The target is a bacterial lipoyl-binding domain-containing protein.

Target sequence: MGRVALEGAALSLRAPMPGLVLRVLVAEGEQVHPGRPLVVIEAMKMENELRAAGAGLVRRVLVAPGDAVEKGALLVELGPGAR

Starting minibinder: EELSEEERRRRRRYFYQMQQYLDREADRVLRRARRRARRGGRRGRYYRELAEDLEMLYDMLEYLFYLYFNVQLEETEEQILRQYRFFLELARRV

Structure prediction before any mutation:
Amino acid sequence: MGRVALEGAALSLRAPMPGLVLRVLVAEGEQVHPGRPLVVIEAMKMENELRAAGAGLVRRVLVAPGDAVEKGALLVELGPGAR
Amino acid sequence: EELSEEERRRRRRYFYQMQQYLDREADRVLRRARRRARRGGRRGRYYRELAEDLEMLYDMLEYLFYLYFNVQLEETEEQILRQYRFFLELARRV
């Protein structure tokens, strides 16, 4: 039970490409499952839903609607689920 | 309901082949577009912008394929198809 969970790139959401944040669909403290939409960015006049790649607890949300982000920017930090 | 198990296997195979083709085509097309962008002027700007768009589409498609295959997130299929078609449309301009 007490194993260290990896935080960062493996669980966290980073922007796969540059774009403009249109919506943030989660809040700090939420538990998410794989596939949960987390952030929507606009790139190339398309809305791109960015989804959780695994289960986890939303530890931080580092962006807000209106923010411009670059490729690799950390958008949502996920950590181990369940309290 | 949706698909039988065999139909799902066929769709996964289709998307796998698409990913393999995309990886080869993106490398080739991006190198070509970047080479042409070196010319400068209006033609150079055209290919520079095209290369940037192709790179963004490729990056997003790789992310979506990761979700599709490693997270087994079938919800990404339609976005993959849409963005793959757009990638091919832009690639033809190179």
């Amino acid at each position: 039970m007490g194993r260290v969970a990896l935080e960062g790139a493996a669980l966290s959401l980073r922007a796969p490409m540059p774009g403009l944040v249109l919506r943030v669909l989660v809040a700090e403290g939420e538990q998410v499952h794989p596939g949960r939409p987390l952030v929507v960015i606009e790139a190339m006049k398309m809305e791109n839903e960015l989804r959780a790649a695994g289960a986890g607890l939303v530890r931080r949300v580092l962006v807000a609607p209106g923010d411009a982000v670059e490729k690799g920017a950390l958008l949502v930090e996920l950590g181990p689920g369940a309290r | 309901e949706e698909l039988s198990e065999e139909e799902r296997r066929r769709r996964r195979r289709y998307f796998y082949q698409m990913q393999q083709y995309l990886d080869r085509e993106a490398d080739r097309v991006l190198r070509r577009a970047r080479r042409r962008a070196r010319r400068g002027g209006r033609r150079g700007r055209y290919y520079r912008e095209l290369a940037e768009d192709l790179e963004m589409l490729y990056d997003m498609l790789e992310y979506l394929f990761y979700l599709y295959f490693n997270v087994q997130l079938e919800e990404t299929e339609e976005q993959i198809l849409r963005q793959y078609r757009f990638f091919l449309e832009l690639a033809r301009r190179v």

All structures and binding effects described here are computed predictions; none has been measured.

Variant 1 makes two substitutions in the starting binder, D53N and L73F. Asp53, in helix 2, rests against target Met44, and the loop residue Leu73 lies against target Gly35. The pair underperforms in silico, so the starting design remains the baseline. Asn53 still meets Met44, while Phe73 keeps Gly35 and also reaches target Arg51. Either the lost charge or the bulkier loop residue could outweigh that added contact.

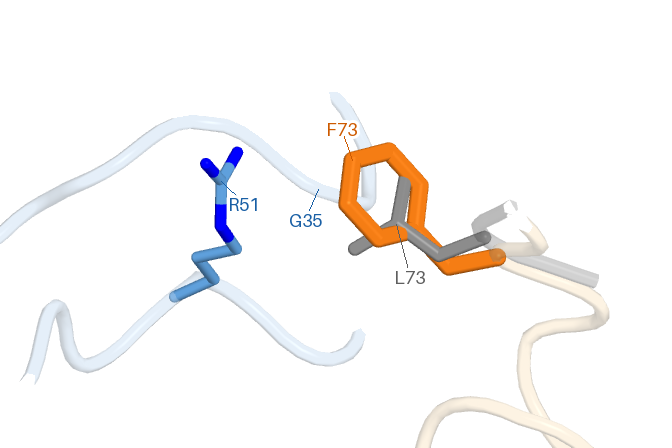
L73F beside target Gly35 and Arg51, with the old side chain in gray, the new one in orange and target residues in blue. The close-ups each come from a single predicted structure, whose polar contacts are dashed; the text counts only contacts that most of the models share.

Variant 2 combines E75V and Q79L in helix 3. Binder Glu75 only grazes target Arg51, whereas Gln79 hydrogen-bonds to target Asn48. Computed binding goes down sharply, and the binder can no longer be placed reliably on the target. Leucine cannot supply the hydrogen bond of an amide, and valine removes a negative charge near an arginine, so both may contribute.

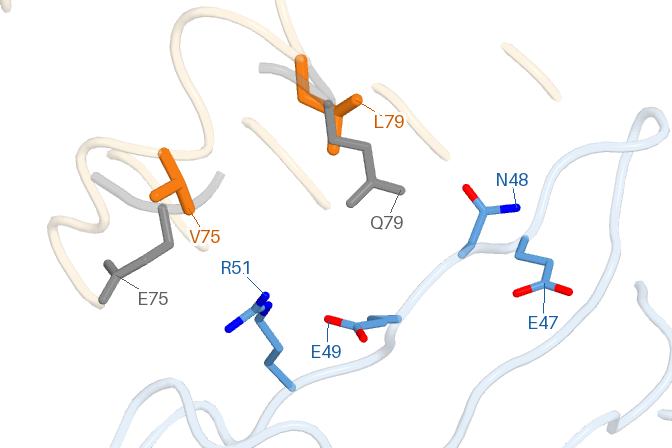
Q79L and E75V with target Glu47, Asn48, Glu49 and Arg51.

Variant 3 is D59I, in helix 2, where binder Asp59 lies against target Lys71 and forms a salt bridge with it. The substitution is predicted to be severely damaging. No dependable bound arrangement emerges. A likely reason is that isoleucine offers only hydrocarbon to a lysine that previously had a negatively charged partner.

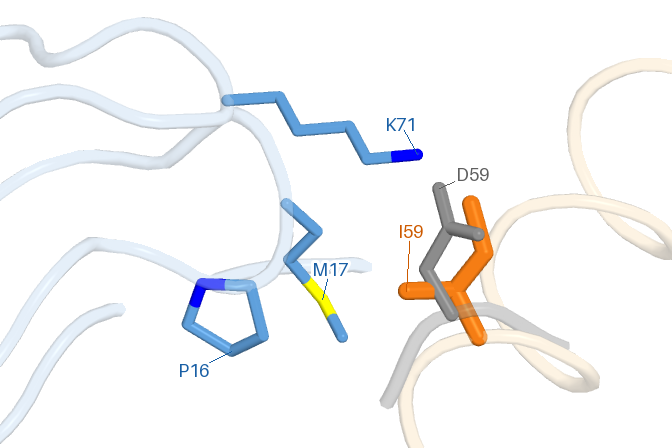
D59I with target Pro16, Met17 and Lys71.

Variant 4 carries V71F. Binder Val71 sits toward the end of helix 2, in contact with target Ala53. By the score, the variant is inferior to the baseline. Phe71 retains Ala53, reaches target Leu6 and makes a backbone hydrogen bond to target Arg3. These added contacts do not explain the decline, though a large ring may be harder to accommodate here than valine.

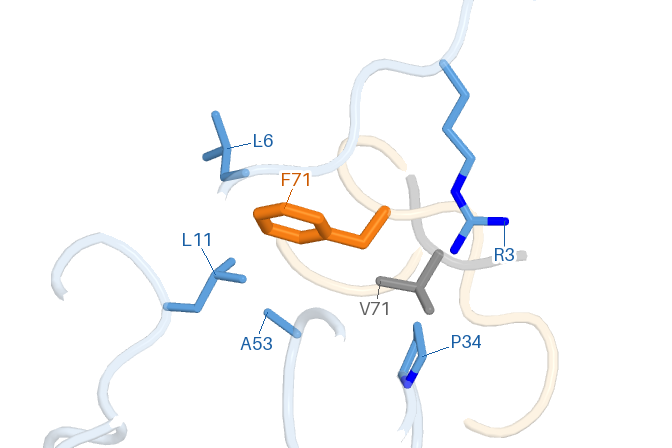
V71F among target Arg3, Leu6, Leu11, Pro34 and Ala53.

Variant 5 introduces Y63R in helix 2. The ring of binder Tyr63 lies against target Pro16 and Leu50, and the residue hydrogen-bonds to the backbone of target Arg51. The modelled interface deteriorates greatly, leaving the binder's position uncertain. Arginine can donate hydrogen bonds, but its flexible, charged side chain is probably a poor replacement for an aromatic ring on this nonpolar patch.

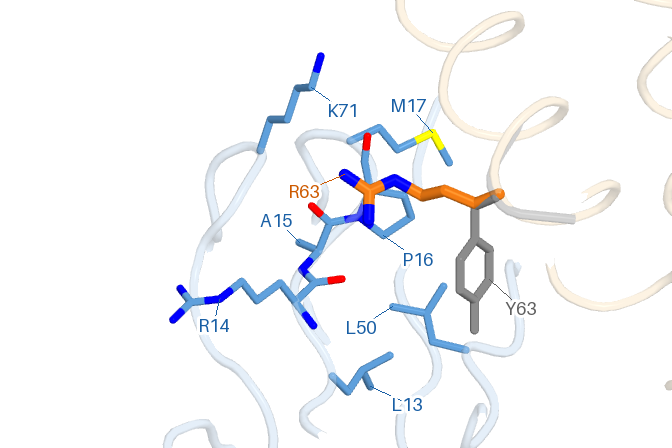
Y63R, laid onto the earlier design's pose, with target residues including Leu13, Pro16, Met17 and Leu50.

Variant 6 pairs M56F with D59N, both in helix 2. Binder Met56 touches target Pro18 and Met44, and Asp59 supplies the salt bridge to target Lys71. This combination underperforms badly in silico and yields no trustworthy complex. Asparagine keeps roughly the shape of aspartate without its charge, so the result agrees with D59I in suggesting that the charge matters. The rigid ring at position 56 could also be responsible.

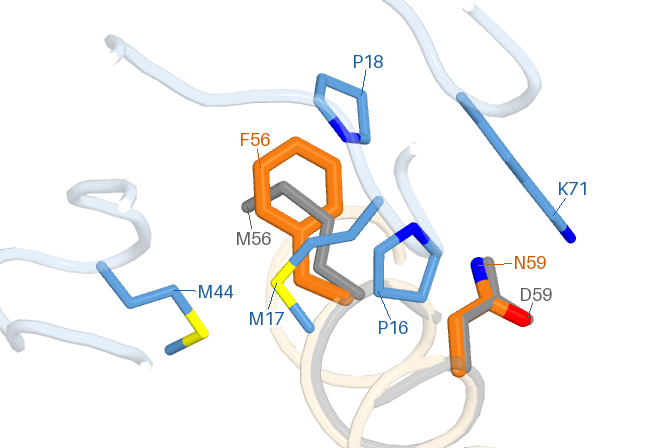
M56F and D59N with target Pro16, Met17, Pro18, Met44 and Lys71.

Variant 7, D59W, puts a large aromatic side chain in place of the binder aspartate that pairs with target Lys71. Computed binding goes down. Trp59 spreads over target Met17, Pro18 and Lys71, but the salt bridge is gone. The extra packing may repay part of that loss, which would explain a milder decline than with isoleucine.

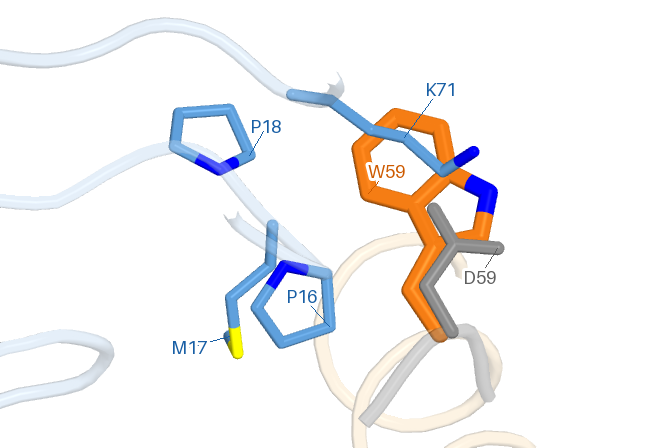
D59W beside target Pro16, Met17, Pro18 and Lys71.

Variant 8 contains Y63P and E75D. Binder Tyr63 contacts target Pro16, Leu50 and the Arg51 backbone, while Glu75 is just within reach of Arg51. Together the substitutions are predicted to be highly damaging, and no bound position can be assigned with confidence. Proline is the likelier cause, since it removes the ring and hydroxyl and tends to disrupt a helix, but its effect is not separated from that of the shorter acid.

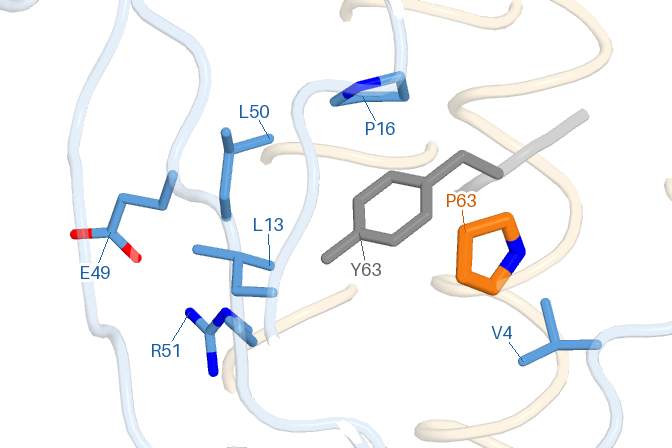
Y63P with target residues including Leu13, Pro16, Leu50 and Arg51.

Variant 9 makes E75N alone, changing the helix 3 glutamate that brushes target Arg51. It is inferior by the score. Binder Asn75 has the same marginal contact, so the contacts offer little explanation. One possibility is that glutamate attracts the arginine at a distance, which a neutral amide would do far less well.

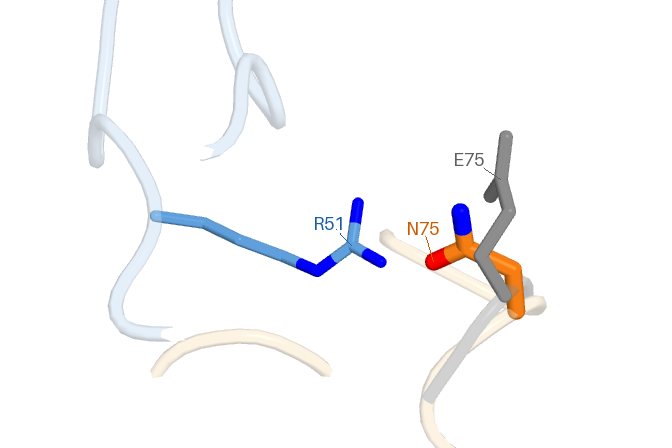
E75N near target Arg51.

Variant 10 joins L67Y in helix 2 to F86G in helix 3. Binder Leu67 meets target Ala53, and Phe86 covers target Met44 and Met46. The modelled interface deteriorates markedly. Tyr67 still touches Ala53, but Gly86 makes no lasting contact with the target. Uncovering the methionines and placing a flexible glycine in a helix are plausible causes, although a cost from the tyrosine cannot be excluded.

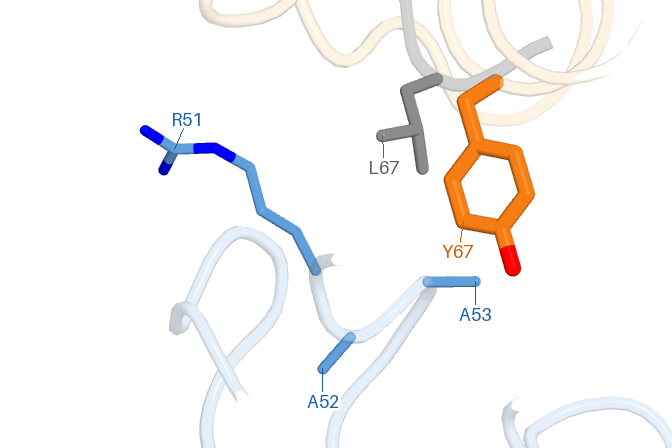
L67Y with target Arg51, Ala52 and Ala53.

Variant 11 is L73V, which shortens the binder loop residue lying against target Gly35. The substitution is predicted to be advantageous, and this variant becomes the baseline. Val73 touches the same glycine, so no new partner at this position accounts for the gain. A compact side chain may simply fit more easily against the backbone that glycine leaves exposed.

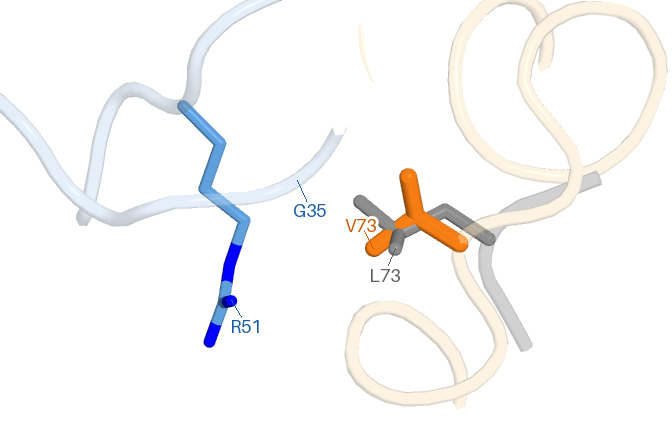
L73V beside target Gly35 and Arg51.

Variant 12 applies V71F to the new baseline, in which binder Val71 contacts target Pro34 and Ala53. It underperforms in silico. Phe71 keeps only Ala53, and contacts disappear elsewhere: binder Asp53 leaves target Met44, binder Met56 leaves target Met17, and binder Val73 leaves target Gly35. With phenylalanine disfavored in both backgrounds, its bulk probably alters how the binder sits on the target.

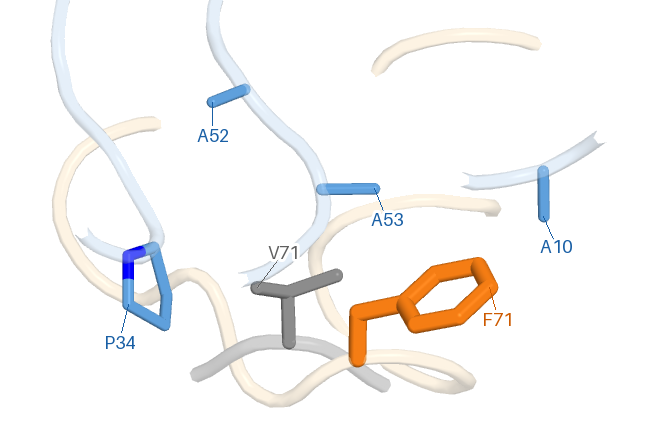
V71F with target Ala10, Pro34, Ala52 and Ala53.

Variant 13, Y63F, removes just the hydroxyl from the binder tyrosine that rests on target Pro16 and Leu50 and bonds to the Arg51 backbone. Relative to the baseline, computed binding goes down. Phe63 preserves the packing and adds target Leu13, but loses the hydrogen bond. The decline is smaller than with arginine, suggesting that both ring and hydroxyl contribute.

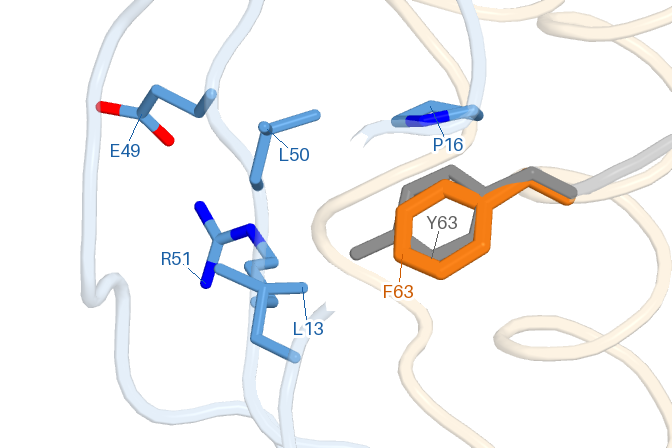
Y63F among target Leu13, Pro16, Glu49, Leu50 and Arg51.

Variant 14 combines M18L and D59G. Binder Met18, in helix 1, has no persistent target contact, while Asp59 holds its salt bridge to target Lys71. The variant is far inferior by the score. Leu18 also stays off the target, and Gly59 only skims target Pro16 and Lys71. Loss of the charge pair fits the other results at position 59, though helix flexibility or an internal effect of Leu18 may add to it.

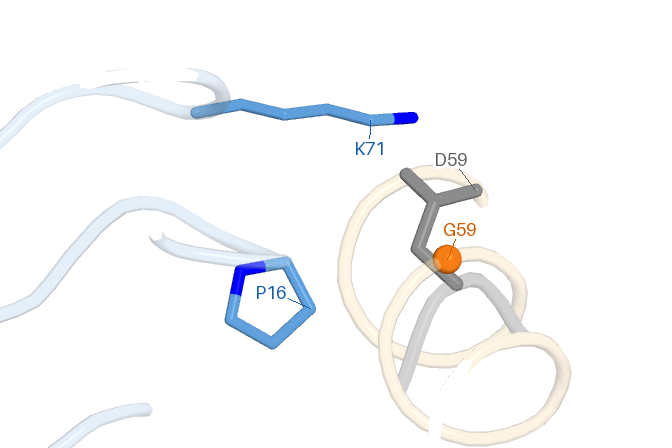
D59G near target Pro16 and Lys71.

Variant 15 brings together Y14E and L57V. Binder Tyr14, in helix 1, does not consistently touch the target, and Leu57, in helix 2, leans on target Met44. The modelled interface improves, and both substitutions join L73V in the baseline. Glu14 remains outside the interface and Val57 still meets Met44, although binder Asp53 loses its contact with that methionine. Binder Gln79 gains hydrogen bonds to target Arg51 and the Glu49 backbone, and binder Arg82 settles against target Met46. A small shift favoring helix 3 could explain this, but neither substitution can be credited alone.

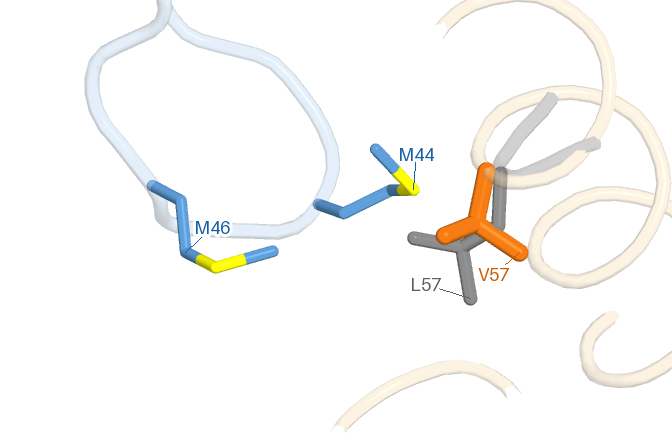
L57V beside target Met44 and Met46.

Variant 16 makes Q83N in helix 3, where binder Gln83 hydrogen-bonds to target Asn48. It outperforms the baseline in silico and is carried forward. Asn83 keeps that bond and also lies against target Met46. Nearby, binder Gln79 exchanges its bond to target Arg51 for one to Asn48, and binder Arg82 loses its packing with Met46. The shorter amide may let positions 79 and 83 engage Asn48 together.

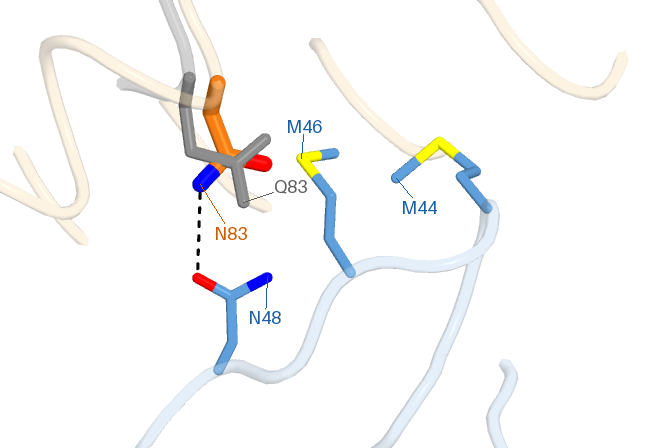
Q83N with target Met44, Met46 and Asn48.

Variant 17 is N70K, at a helix 2 position where the binder's asparagine has no stable target partner. The substitution is predicted to be tolerated, with essentially no change, and the baseline keeps Asn70. Lys70 finds no partner either, which probably explains why its added length and charge matter so little.

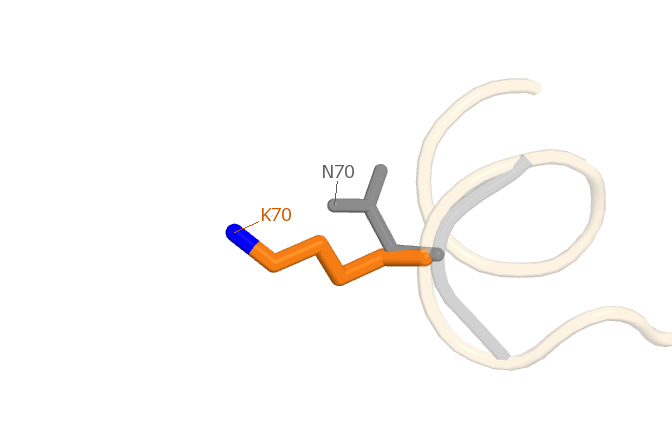
N70K, with no target residue close enough to be drawn.

The best design overall is variant 16, which carries Y14E, L57V, L73V and Q83N. It is far superior to the starting design by the score, and its interface is predicted with confidence.

Final sequence: EELSEEERRRRRREFYQMQQYLDREADRVLRRARRRARRGGRRGRYYRELAEDLEMVYDMLEYLFYLYFNVQVEETEEQILRNYRFFLELARRV

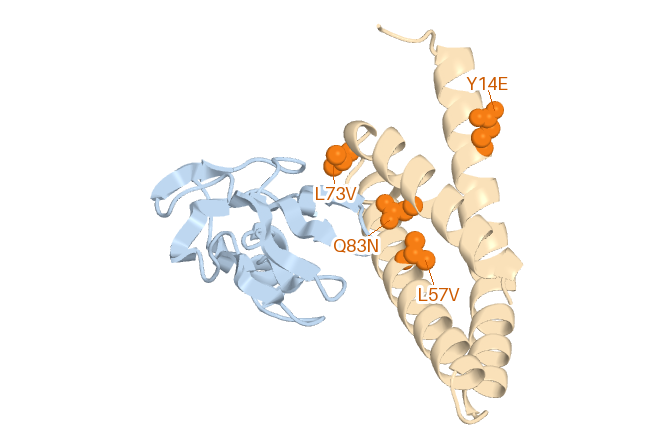
The whole final complex, with the target in pale blue, the binder in pale orange and side chains that differ from the start as orange spheres.

For this target, the predictions favor a binder that covers the methionine-rich surface with nonpolar side chains from helices 2 and 3. Binder Met56, Val57 and Phe86 gather around target Met44, with Met56 extending to target Met17 and Pro18, and Phe86 to target Met46. Binder Met60 spans target Met17, Asn48 and Leu50, although no variant tests it.

Specific polar partners accompany this packing. The clearest preferences are for aspartate at binder position 59, opposite target Lys71, and tyrosine at 63, with its ring on target Pro16 and Leu50 and its hydroxyl at the Arg51 backbone. Amides at binder positions 79 and 83 suit target Asn48, with asparagine preferred to glutamine at 83. Glutamate is favored over asparagine at 75, and compact valines suit 71 and 73, against target Ala53 and Gly35.

The predictions argue against removing the charge at 59, the ring or hydroxyl at 63, or enlarging 71 to phenylalanine. Leucine at 79 and glycine at 86 also look unfavorable, though only from paired substitutions. Reaching more target residues is not enough: the modelled interface favors side chains that fit the available space while preserving the salt bridge and the hydrogen bonds to target Asn48 and the Arg51 backbone.